# Fitting a nanobody to a helical site on a STAS domain-containing protein

The site on this STAS domain-containing protein from Rhodospirillales poses a mixed chemical problem. Its helices present aromatic and aliphatic side chains, which favor burial, alongside aspartates, arginines and a lysine, which are costly to take out of water. A binder has to cover the first group while accommodating the second. All structures and binding outcomes described here are computed, not measured.

Target sequence: MQAAERTYPVDVPGVGHFVFRKRLIRDQIRIQAEAVRITGGPTDDPDLKDISLAMATLIVLIKEAPAGWNVEYLDPLDRDVSAELWKVFGALRVAEDRFRGGA

Starting nanobody (VHH), 121 residues: QVQLQESGGGLVQPGGSLRLSCAASGRTSSIKAMSWFRQAPGKEREFVATALLSDGATFYADSVQGRFTVSRDNAKNTVYLQMNSLKPEDTAVYYCAISLSRVDFLDPEYWGQGTQVTVSS

Backbone model:
């Protein structure tokens, strides 16, 4: 285990404190594979694709989450996905945008 | 297929306020997020704010957090950007943008023509 793992904290309003891993190219491959695993195969449903990609991203990139918080408890076939999924995913994406153009 | 029209830009003094509007028309049923980006002269376009339409979640760049508020008209495919406490560094062309996927709100598929915001004394 490398002591200098690239991680960053994000406070998500209404949900809690998270620590995410900085995304690498190999993580994007893992995210795509995990999304397909969540849906049980390829899907043409755009809402299910969105939900599965959001969940997969969090599964791969969360290092630490608030106690009791687990993205895998969300039903990927439920069209009314918890508002917490999108709050956490969106906060991750905005934090990741800080790395655009950076060395 | 989706057409965007921004309005509300203009010249304002530092500390002032502006409200931008963006109306979407055409095939709007597939819209999942409406966002604002901006581009200052000589700089890359940068994310400002987004609203996820079905979920109500909103997100902001650090540079505008607490000063800007994105909101939407529930009756129409219209998003607003309320800009308060404006600073000279907010001077830019502001673009409305549409994403067809909630996960891709930072890489939108449709863009408006832009509206100029100038903050100068």
């Amino acid at each position: 285990m490398q002591a200098a793992e690239r991680t960053y904290p994000v406070d998500v309003p209404g949900v809690g404190h998270f620590v995410f891993r900085k995304r690498l190219i190999r993580d994007q491959i893992r995210i795509q594979a995990e999304a397909v695993r969540i849906t049980g195969g390829p899907t043409d449903d755009p809402d299910l694709k969105d939900i599965s990609l959001a969940m997969a991203t969090l599964i791969v990139l969360i290092k630490e989450a608030p106690a009791g918080w687990n993205v895998e408890y969300l039903d990927p076939l439920d069209r009314d996905v918890s508002a917490e999924l999108w709050k956490v995913f969106g906060a991750l994406r905005v934090a990741e945008d800080r790395f655009r153009g950076g060395a | 297929q989706v057409q965007l029209q921004e309005s509300g830009g203009g010249l304002v003094q530092p500390g002032g306020s502006l409200r931008l509007s963006c109306a979407a028309s055409g095939r709007t049923s597939s819209i999942k997020a409406m966002s604002w980006f901006r581009q200052a002269p000589g700089k890359e376009r940068e994310f400002v704010a987004t609203a996820l339409l079905s979920d109500g979640a909103t997100f902001y760049a650090d540079s505008v957090q607490g000063r800007f508020t994105v909101s939407r008209d529930n009756a129409k495919n219209t998003v607003y950007l309320q800009m308060n406490s404006l600073k000279p560094e907010d001077t830019a062309v502001y673009y409305c943008a549409i994403s067809l996927s909630r996960v891709d709100f930072l890489d939108p598929e449709y863009w408006g023509q832009g509206t100029q915001v100038t903050v100068s004394s």

Numbering runs sequentially along each chain and follows no antibody scheme. Each step mutates the current lead, initially the starting nanobody, and is compared with it.

## Step 1: K32I/F59W

The binder's Lys32, in CDR1, forms a salt bridge with target Asp47. Its Phe59, in CDR2, rests against target Trp86, Lys87 and Gly90. K32I/F59W is predicted to weaken binding greatly.

Ile32 finds no stable partner. Trp59 adds contact with target Val94 and a hydrogen bond to the Lys87 backbone, but binder Leu52 and Asp55 leave Trp86, and binder Arg102 loses its bridge to Asp47. Lost charge pairing or crowding by the larger ring could be responsible.

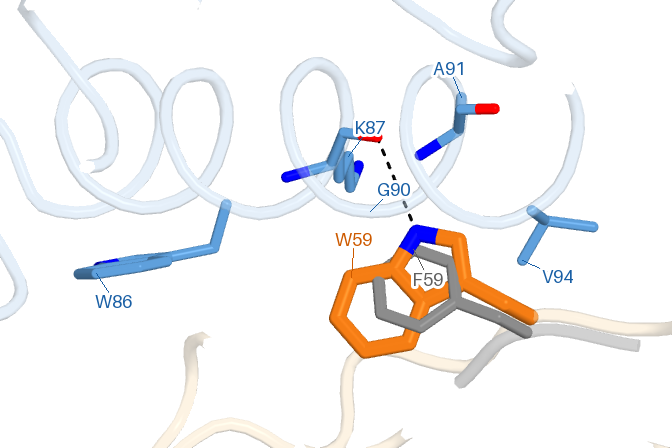
F59W beside target Trp86, Lys87, Gly90 and Val94, with the old side chain gray, the new one orange and target residues blue. Each close-up shows one of several predicted models, with close polar atoms joined by dashes; the text goes by what most predictions agree on, which may be fewer bonds.

## Step 2: S101T

Ser101, in the binder's CDR3, hydrogen-bonds to target Asp50. S101T adds just a methyl group, and the prediction is much weaker binding.

Thr101 only grazes Asp50, and the surrounding contacts shift. Binder Lys32 and Val103 gain bonds to Asp50, and binder Asp104 pairs with target Arg93. Meanwhile, binder Arg102 loses its Asp47 bridge and its backbone bond to Asp50, and Asp55 leaves target Trp86. Branching at the β-carbon may distort the loop.

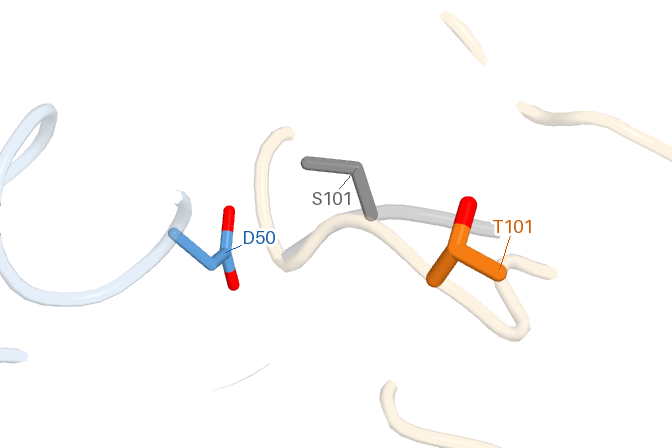
S101T beside target Asp50.

## Step 3: R102V/D107W

Binder Arg102 bridges to target Asp47 and Asp50, makes a backbone hydrogen bond with Asp50 and leans on Trp86. Binder Asp107 pairs with target Arg100. R102V/D107W is predicted to weaken binding sharply.

The nanobody cannot be placed reliably, so no new contacts can be read. Replacing both charged partners with hydrophobic groups may be too costly.

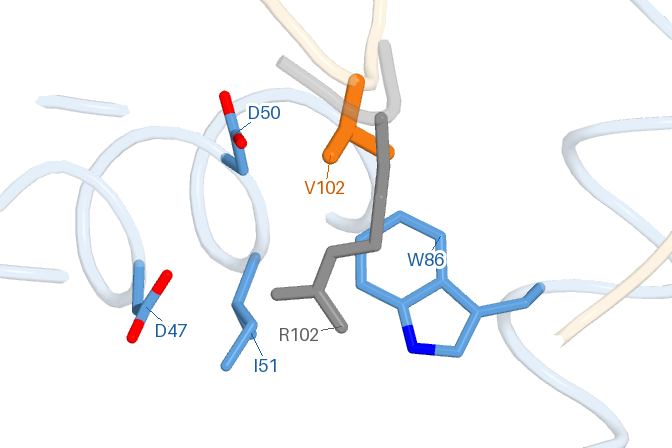
R102V with target Asp47, Asp50, Ile51 and Trp86.

## Step 4: D55V

Asp55, in the binder's CDR2, lies against target Trp86. D55V is predicted to strengthen binding, and this design becomes the current lead.

Val55 keeps that contact, while binder Arg102 loses its packing against target Asp50. The likely gain is a better chemical match: a carboxylate gives up favorable hydration beside an indole ring, whereas valine benefits from burial.

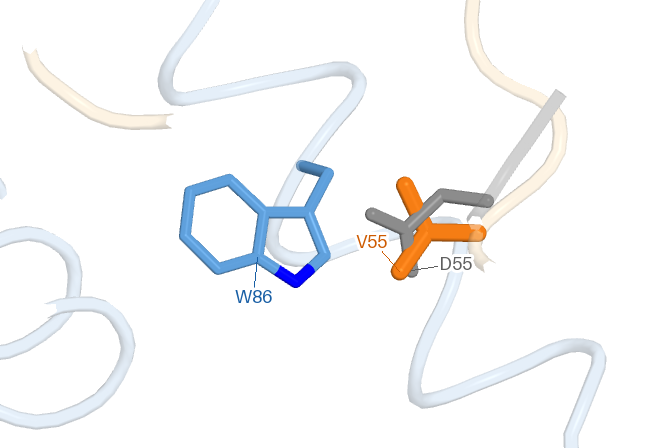
D55V beside target Trp86.

## Step 5: L52I/A57T/F59Y/L106Y

In the current lead, Leu52 contacts target Trp86 and Ala57 brushes it. Binder Phe59 now covers target Lys87, Gly90 and Val94, and Leu106 lies along target Arg93 and Asp97. Together, L52I/A57T/F59Y/L106Y is predicted to weaken binding severely.

The modelled placement is too uncertain to explain the loss or to single out a mutation.

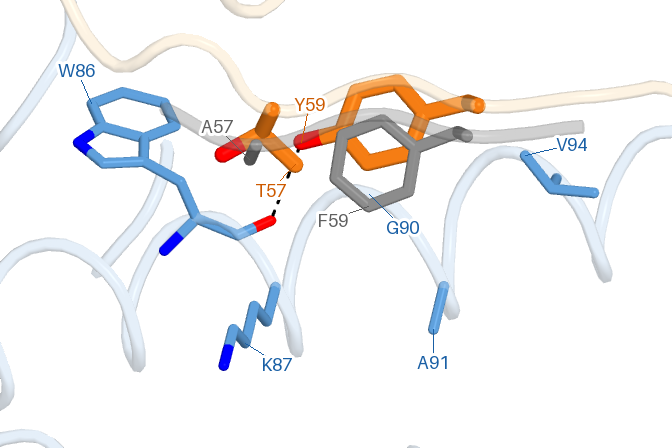
F59Y and A57T with target Trp86, Lys87, Gly90 and Val94.

## Step 6: L52I/S101R/R102V/L106Q

Binder Leu52 touches target Trp86, Ser101 bonds to Asp50, Arg102 engages Asp47, Asp50 and Trp86, and Leu106 meets Arg93 and Asp97. Weaker binding is predicted for L52I/S101R/R102V/L106Q.

Ile52 and Val102 both reach Trp86, and Val102 keeps the backbone bond to Asp50. Arg101 bridges to Asp50, and Gln106 hydrogen-bonds to Arg93 and Asp97. However, the original Arg102 bridges disappear, binder Phe59 leaves target Val94 and binder Val103 leaves target Ala54. The new polar bonds apparently do not repay these losses.

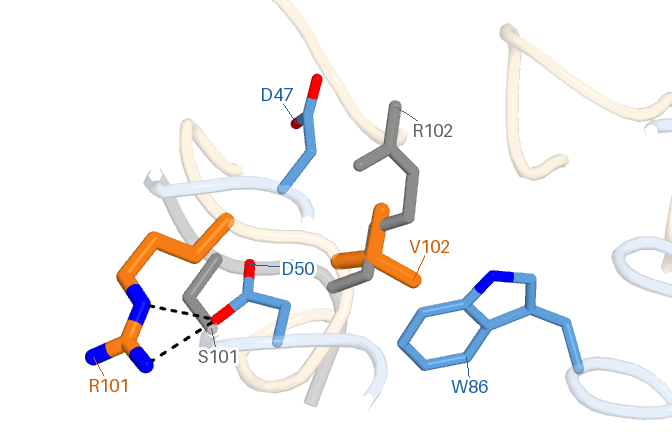
R102V and S101R with target Asp47, Asp50 and Trp86.

## Step 7: L52R/R102K/F105Q/L106I

Binder Leu52 and Arg102 both touch target Trp86, with Arg102 also bridging Asp47 and Asp50. Binder Phe105 covers target Gly90, Arg93 and Val94, and Leu106 adjoins Arg93 and Asp97. L52R/R102K/F105Q/L106I is predicted to weaken binding substantially.

No dependable arrangement of the complex emerges. Putting polar groups at 52 and 105 plausibly sacrifices hydrophobic packing, though neither mutation is tested alone.

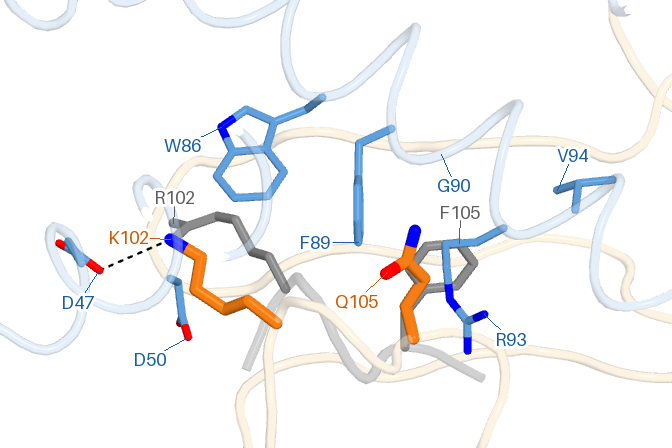
R102K and F105Q with target Asp47, Asp50, Trp86, Gly90, Arg93 and Val94.

## Step 8: K32S/F59L/S101T/F105L

Binder Lys32 pairs with target Asp47, and Ser101 bonds to Asp50. Binder Phe59 and Phe105 share target Gly90 and Val94, also reaching Lys87 and Arg93 respectively. With K32S/F59L/S101T/F105L, predicted binding is far weaker.

Ser32 has no lasting contact, Leu59 retains only Gly90, and Leu105 shifts to target Phe89. Thr101 again skims Asp50, and binder Arg102 again loses Asp47. Since S101T is damaging by itself in step 2, the loss cannot simply be blamed on removing the rings.

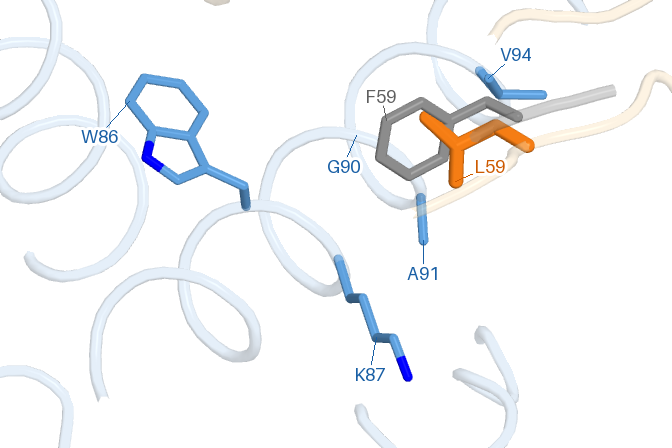
F59L with target Trp86, Lys87, Gly90 and Val94.

## Step 9: V55T/F59Y

Binder Val55 sits against target Trp86, and Phe59 against Lys87, Gly90 and Val94. V55T/F59Y puts a hydroxyl on each and is predicted to weaken binding.

Thr55 still meets Trp86. Tyr59 hydrogen-bonds to the Trp86 backbone and keeps Gly90, but gives up Lys87 and Val94. Either hydroxyl may cost more in desolvation or altered packing than the new bond returns.

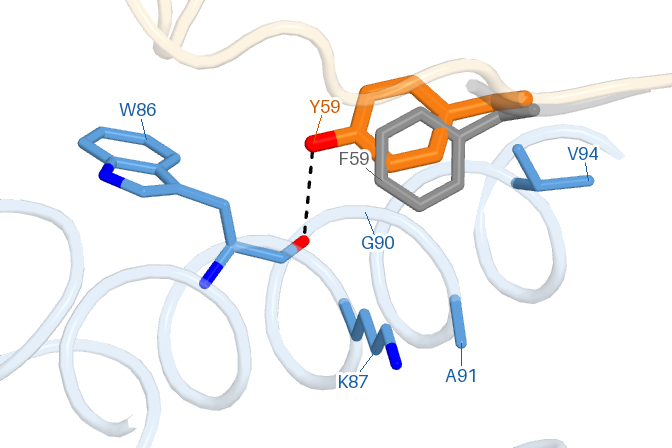
F59Y with target Trp86, Lys87, Gly90 and Val94.

## Step 10: R102T/V103L

Next to binder Arg102, with its links to target Asp47, Asp50 and Trp86, Val103 nestles among target Asp50, Leu53, Ala54, Trp86 and Phe89. A large drop in binding strength is predicted for R102T/V103L.

Thr102 keeps only Trp86, losing the salt bridges and the backbone bond. Leu103 has the same neighbors as valine. One possibility is that its extra bulk pushes the loop backbone away from Asp50.

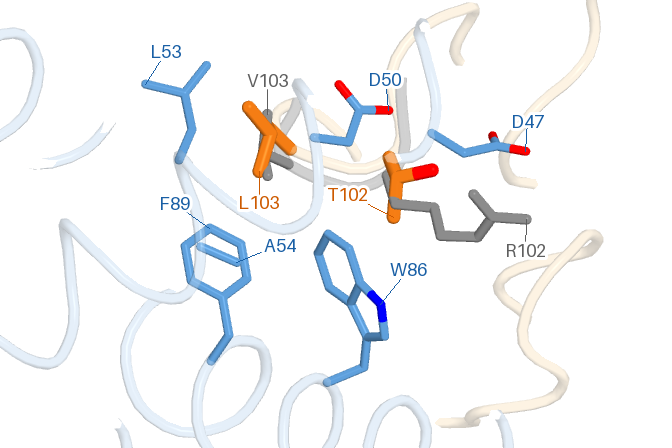
V103L and R102T with target Asp47, Asp50, Leu53, Ala54, Trp86 and Phe89.

## Step 11: L52F/V55F/S101N/V103P

Binder Leu52 and Val55 contact target Trp86, Ser101 bonds to Asp50, and Val103 occupies the pocket by Leu53 and Phe89. L52F/V55F/S101N/V103P is predicted to weaken binding drastically.

There is no trustworthy model of the complex to inspect. The added rings might crowd Trp86, and proline restricts the backbone, but both explanations are conjecture.

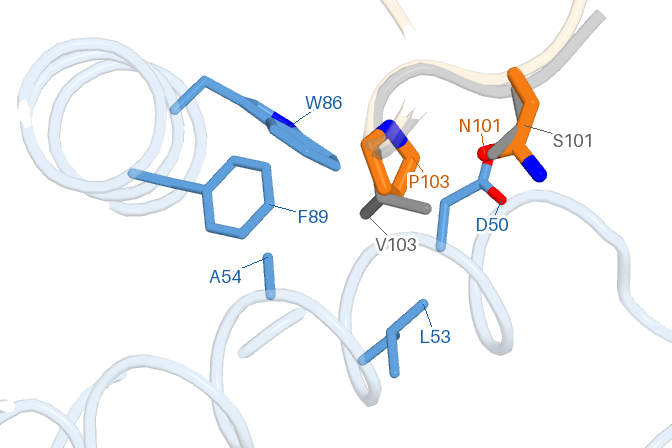
V103P and S101N with target Asp50, Leu53, Ala54, Trp86 and Phe89.

## Step 12: G56D/S101E/R102Y/V103T

Binder Gly56 has no stable contact. Ser101 bonds to target Asp50, Arg102 bridges Asp47 and Asp50 beside Trp86, and Val103 fills the adjacent pocket. G56D/S101E/R102Y/V103T is predicted to strengthen binding, making it the current lead.

Thr103 keeps valine's packing and adds side-chain and backbone hydrogen bonds to Asp50. Tyr102 retains the backbone bond and the Trp86 contact, so the arginine's salt bridges prove dispensable here. Asp56 grazes target Lys87, binder Val55 reaches target Ala83, and Glu101 sits close to the like-charged Asp50. Threonine, valine-shaped but able to donate a hydrogen bond, is a plausible contributor, although no mutation is isolated.

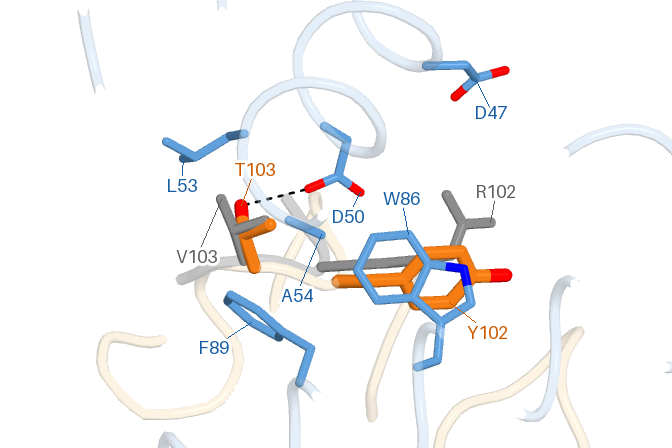
V103T and R102Y with target Asp47, Asp50, Leu53, Ala54, Trp86 and Phe89.

## Step 13: S30R

Ser30, in the binder's CDR1, makes no persistent contact with the target. S30R leaves predicted binding essentially unchanged.

Arg30 merely brushes target Pro46 and probably stays mostly in water. The mutation is not kept.

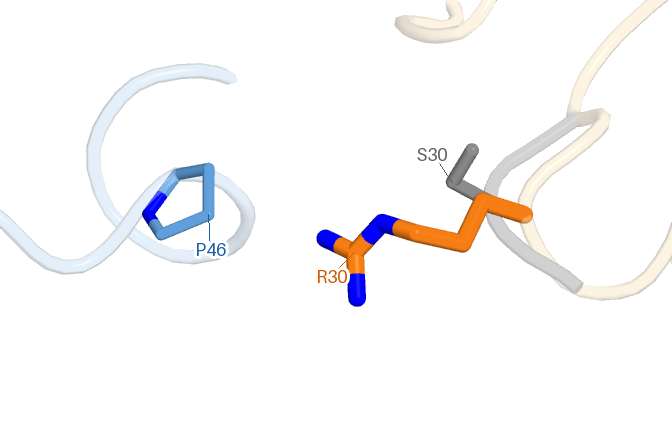
S30R beside target Pro46.

## Step 14: E101A/D104Q

Binder Glu101 presses against target Asp50, while Asp104 has no steady partner. Stronger binding is predicted for E101A/D104Q, and both mutations join the current lead.

Ala101 only lightly meets Asp50, as Gln104 does target Leu53. With so little new contact, the likely benefit is less negative charge near Asp50, though the two contributions cannot be separated. Position 101 evidently can do without a side-chain hydrogen bond.

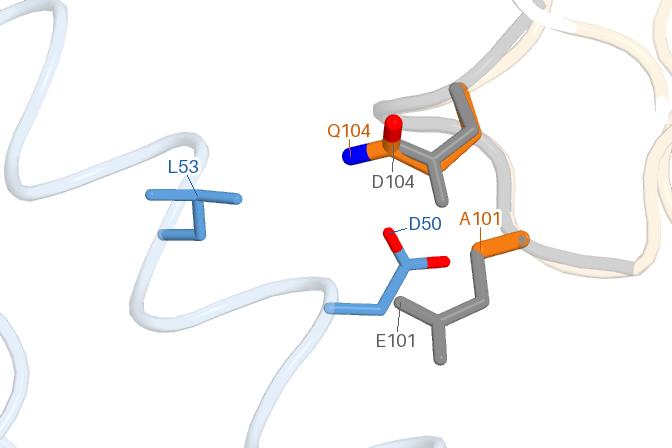
E101A and D104Q with target Asp50 and Leu53.

## Step 15: Y102F/L106R

Binder Tyr102 contacts target Trp86 and makes a backbone bond with Asp50. Binder Leu106 rests along target Arg93 and Asp97. Y102F/L106R is predicted to weaken binding, so the current lead stands.

Phe102 preserves tyrosine's contacts. Arg106 bridges to Asp97 but loses the leucine's packing and approaches the like-charged target Arg100. Binder Asp62 also loses packing against target Arg98. These changes suggest position 106 as the cause, without excluding the missing hydroxyl.

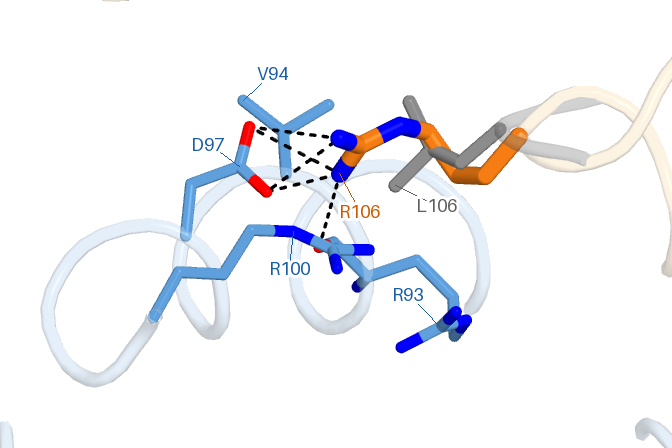
L106R with target Arg93, Val94, Asp97 and Arg100.

## Step 16: F59S/Y102K

Binder Phe59 covers target Lys87, Gly90 and Val94, and Tyr102 engages Asp50 and Trp86. F59S/Y102K makes no clear difference to predicted binding and is not carried forward.

Ser59 retains only Gly90, while Lys102 keeps the backbone bond and the Trp86 contact. Binder Ala57 settles against Trp86 and Phe105 reaches target Phe89, which may offset the lost packing.

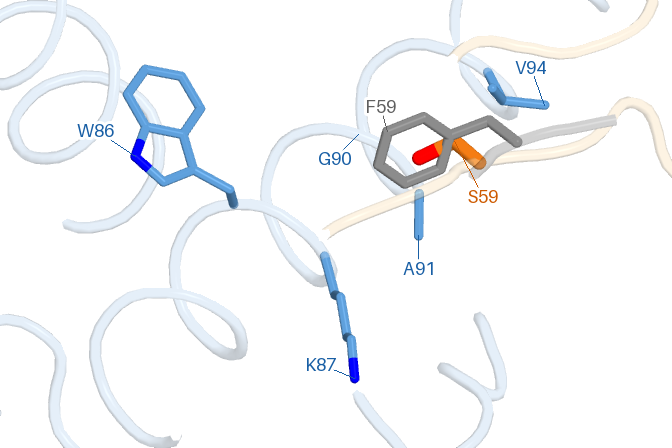
F59S with target Trp86, Lys87, Gly90 and Val94.

## The resulting design

The best design is the lead from step 14, carrying D55V/G56D/S101A/R102Y/V103T/D104Q relative to the start. It is predicted to bind far more strongly than the starting nanobody, and its interface is modelled with confidence.

Final sequence: QVQLQESGGGLVQPGGSLRLSCAASGRTSSIKAMSWFRQAPGKEREFVATALLSVDATFYADSVQGRFTVSRDNAKNTVYLQMNSLKPEDTAVYYCAISLAYTQFLDPEYWGQGTQVTVSS

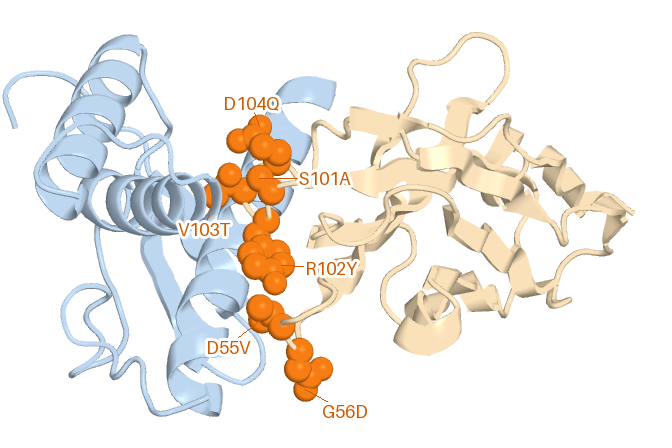
The whole final complex, with the target pale blue, the binder pale orange and side chains that differ from the start as orange spheres.

## What this target wants from a binder

The predictions favor nonpolar contact around target Trp86, supplied by binder Leu52, Val55 and the ring of Tyr102. Valine in place of aspartate at 55 is the one improvement traced to a single mutation. At target Asp50, they favor hydrogen bonds from the CDR3 backbone and from Thr103, whose compact side chain also fits among target Leu53, Ala54, Trp86 and Phe89. Position 101 does well with small, neutral alanine, and 104 with neutral glutamine. Position 102 accommodates tyrosine or lysine, and need not form a salt bridge.

Along the helix bearing target Gly90, Arg93, Val94 and Asp97, the favored design keeps hydrophobic Phe47, Phe59, Phe105 and Leu106, although the ring at 59 can be spared in at least one combination. It also retains salt bridges from binder Lys32 to target Asp47 and from binder Asp62 to target Arg98.

The clearest thing to avoid is threonine at 101. Evidence from combined mutations also argues against acidic side chains at 101, valine or threonine at 102, leucine or proline at 103, tryptophan or tyrosine at 59, and arginine at 106. An added hydrogen bond or salt bridge seems to help predicted binding most when the surrounding packing survives.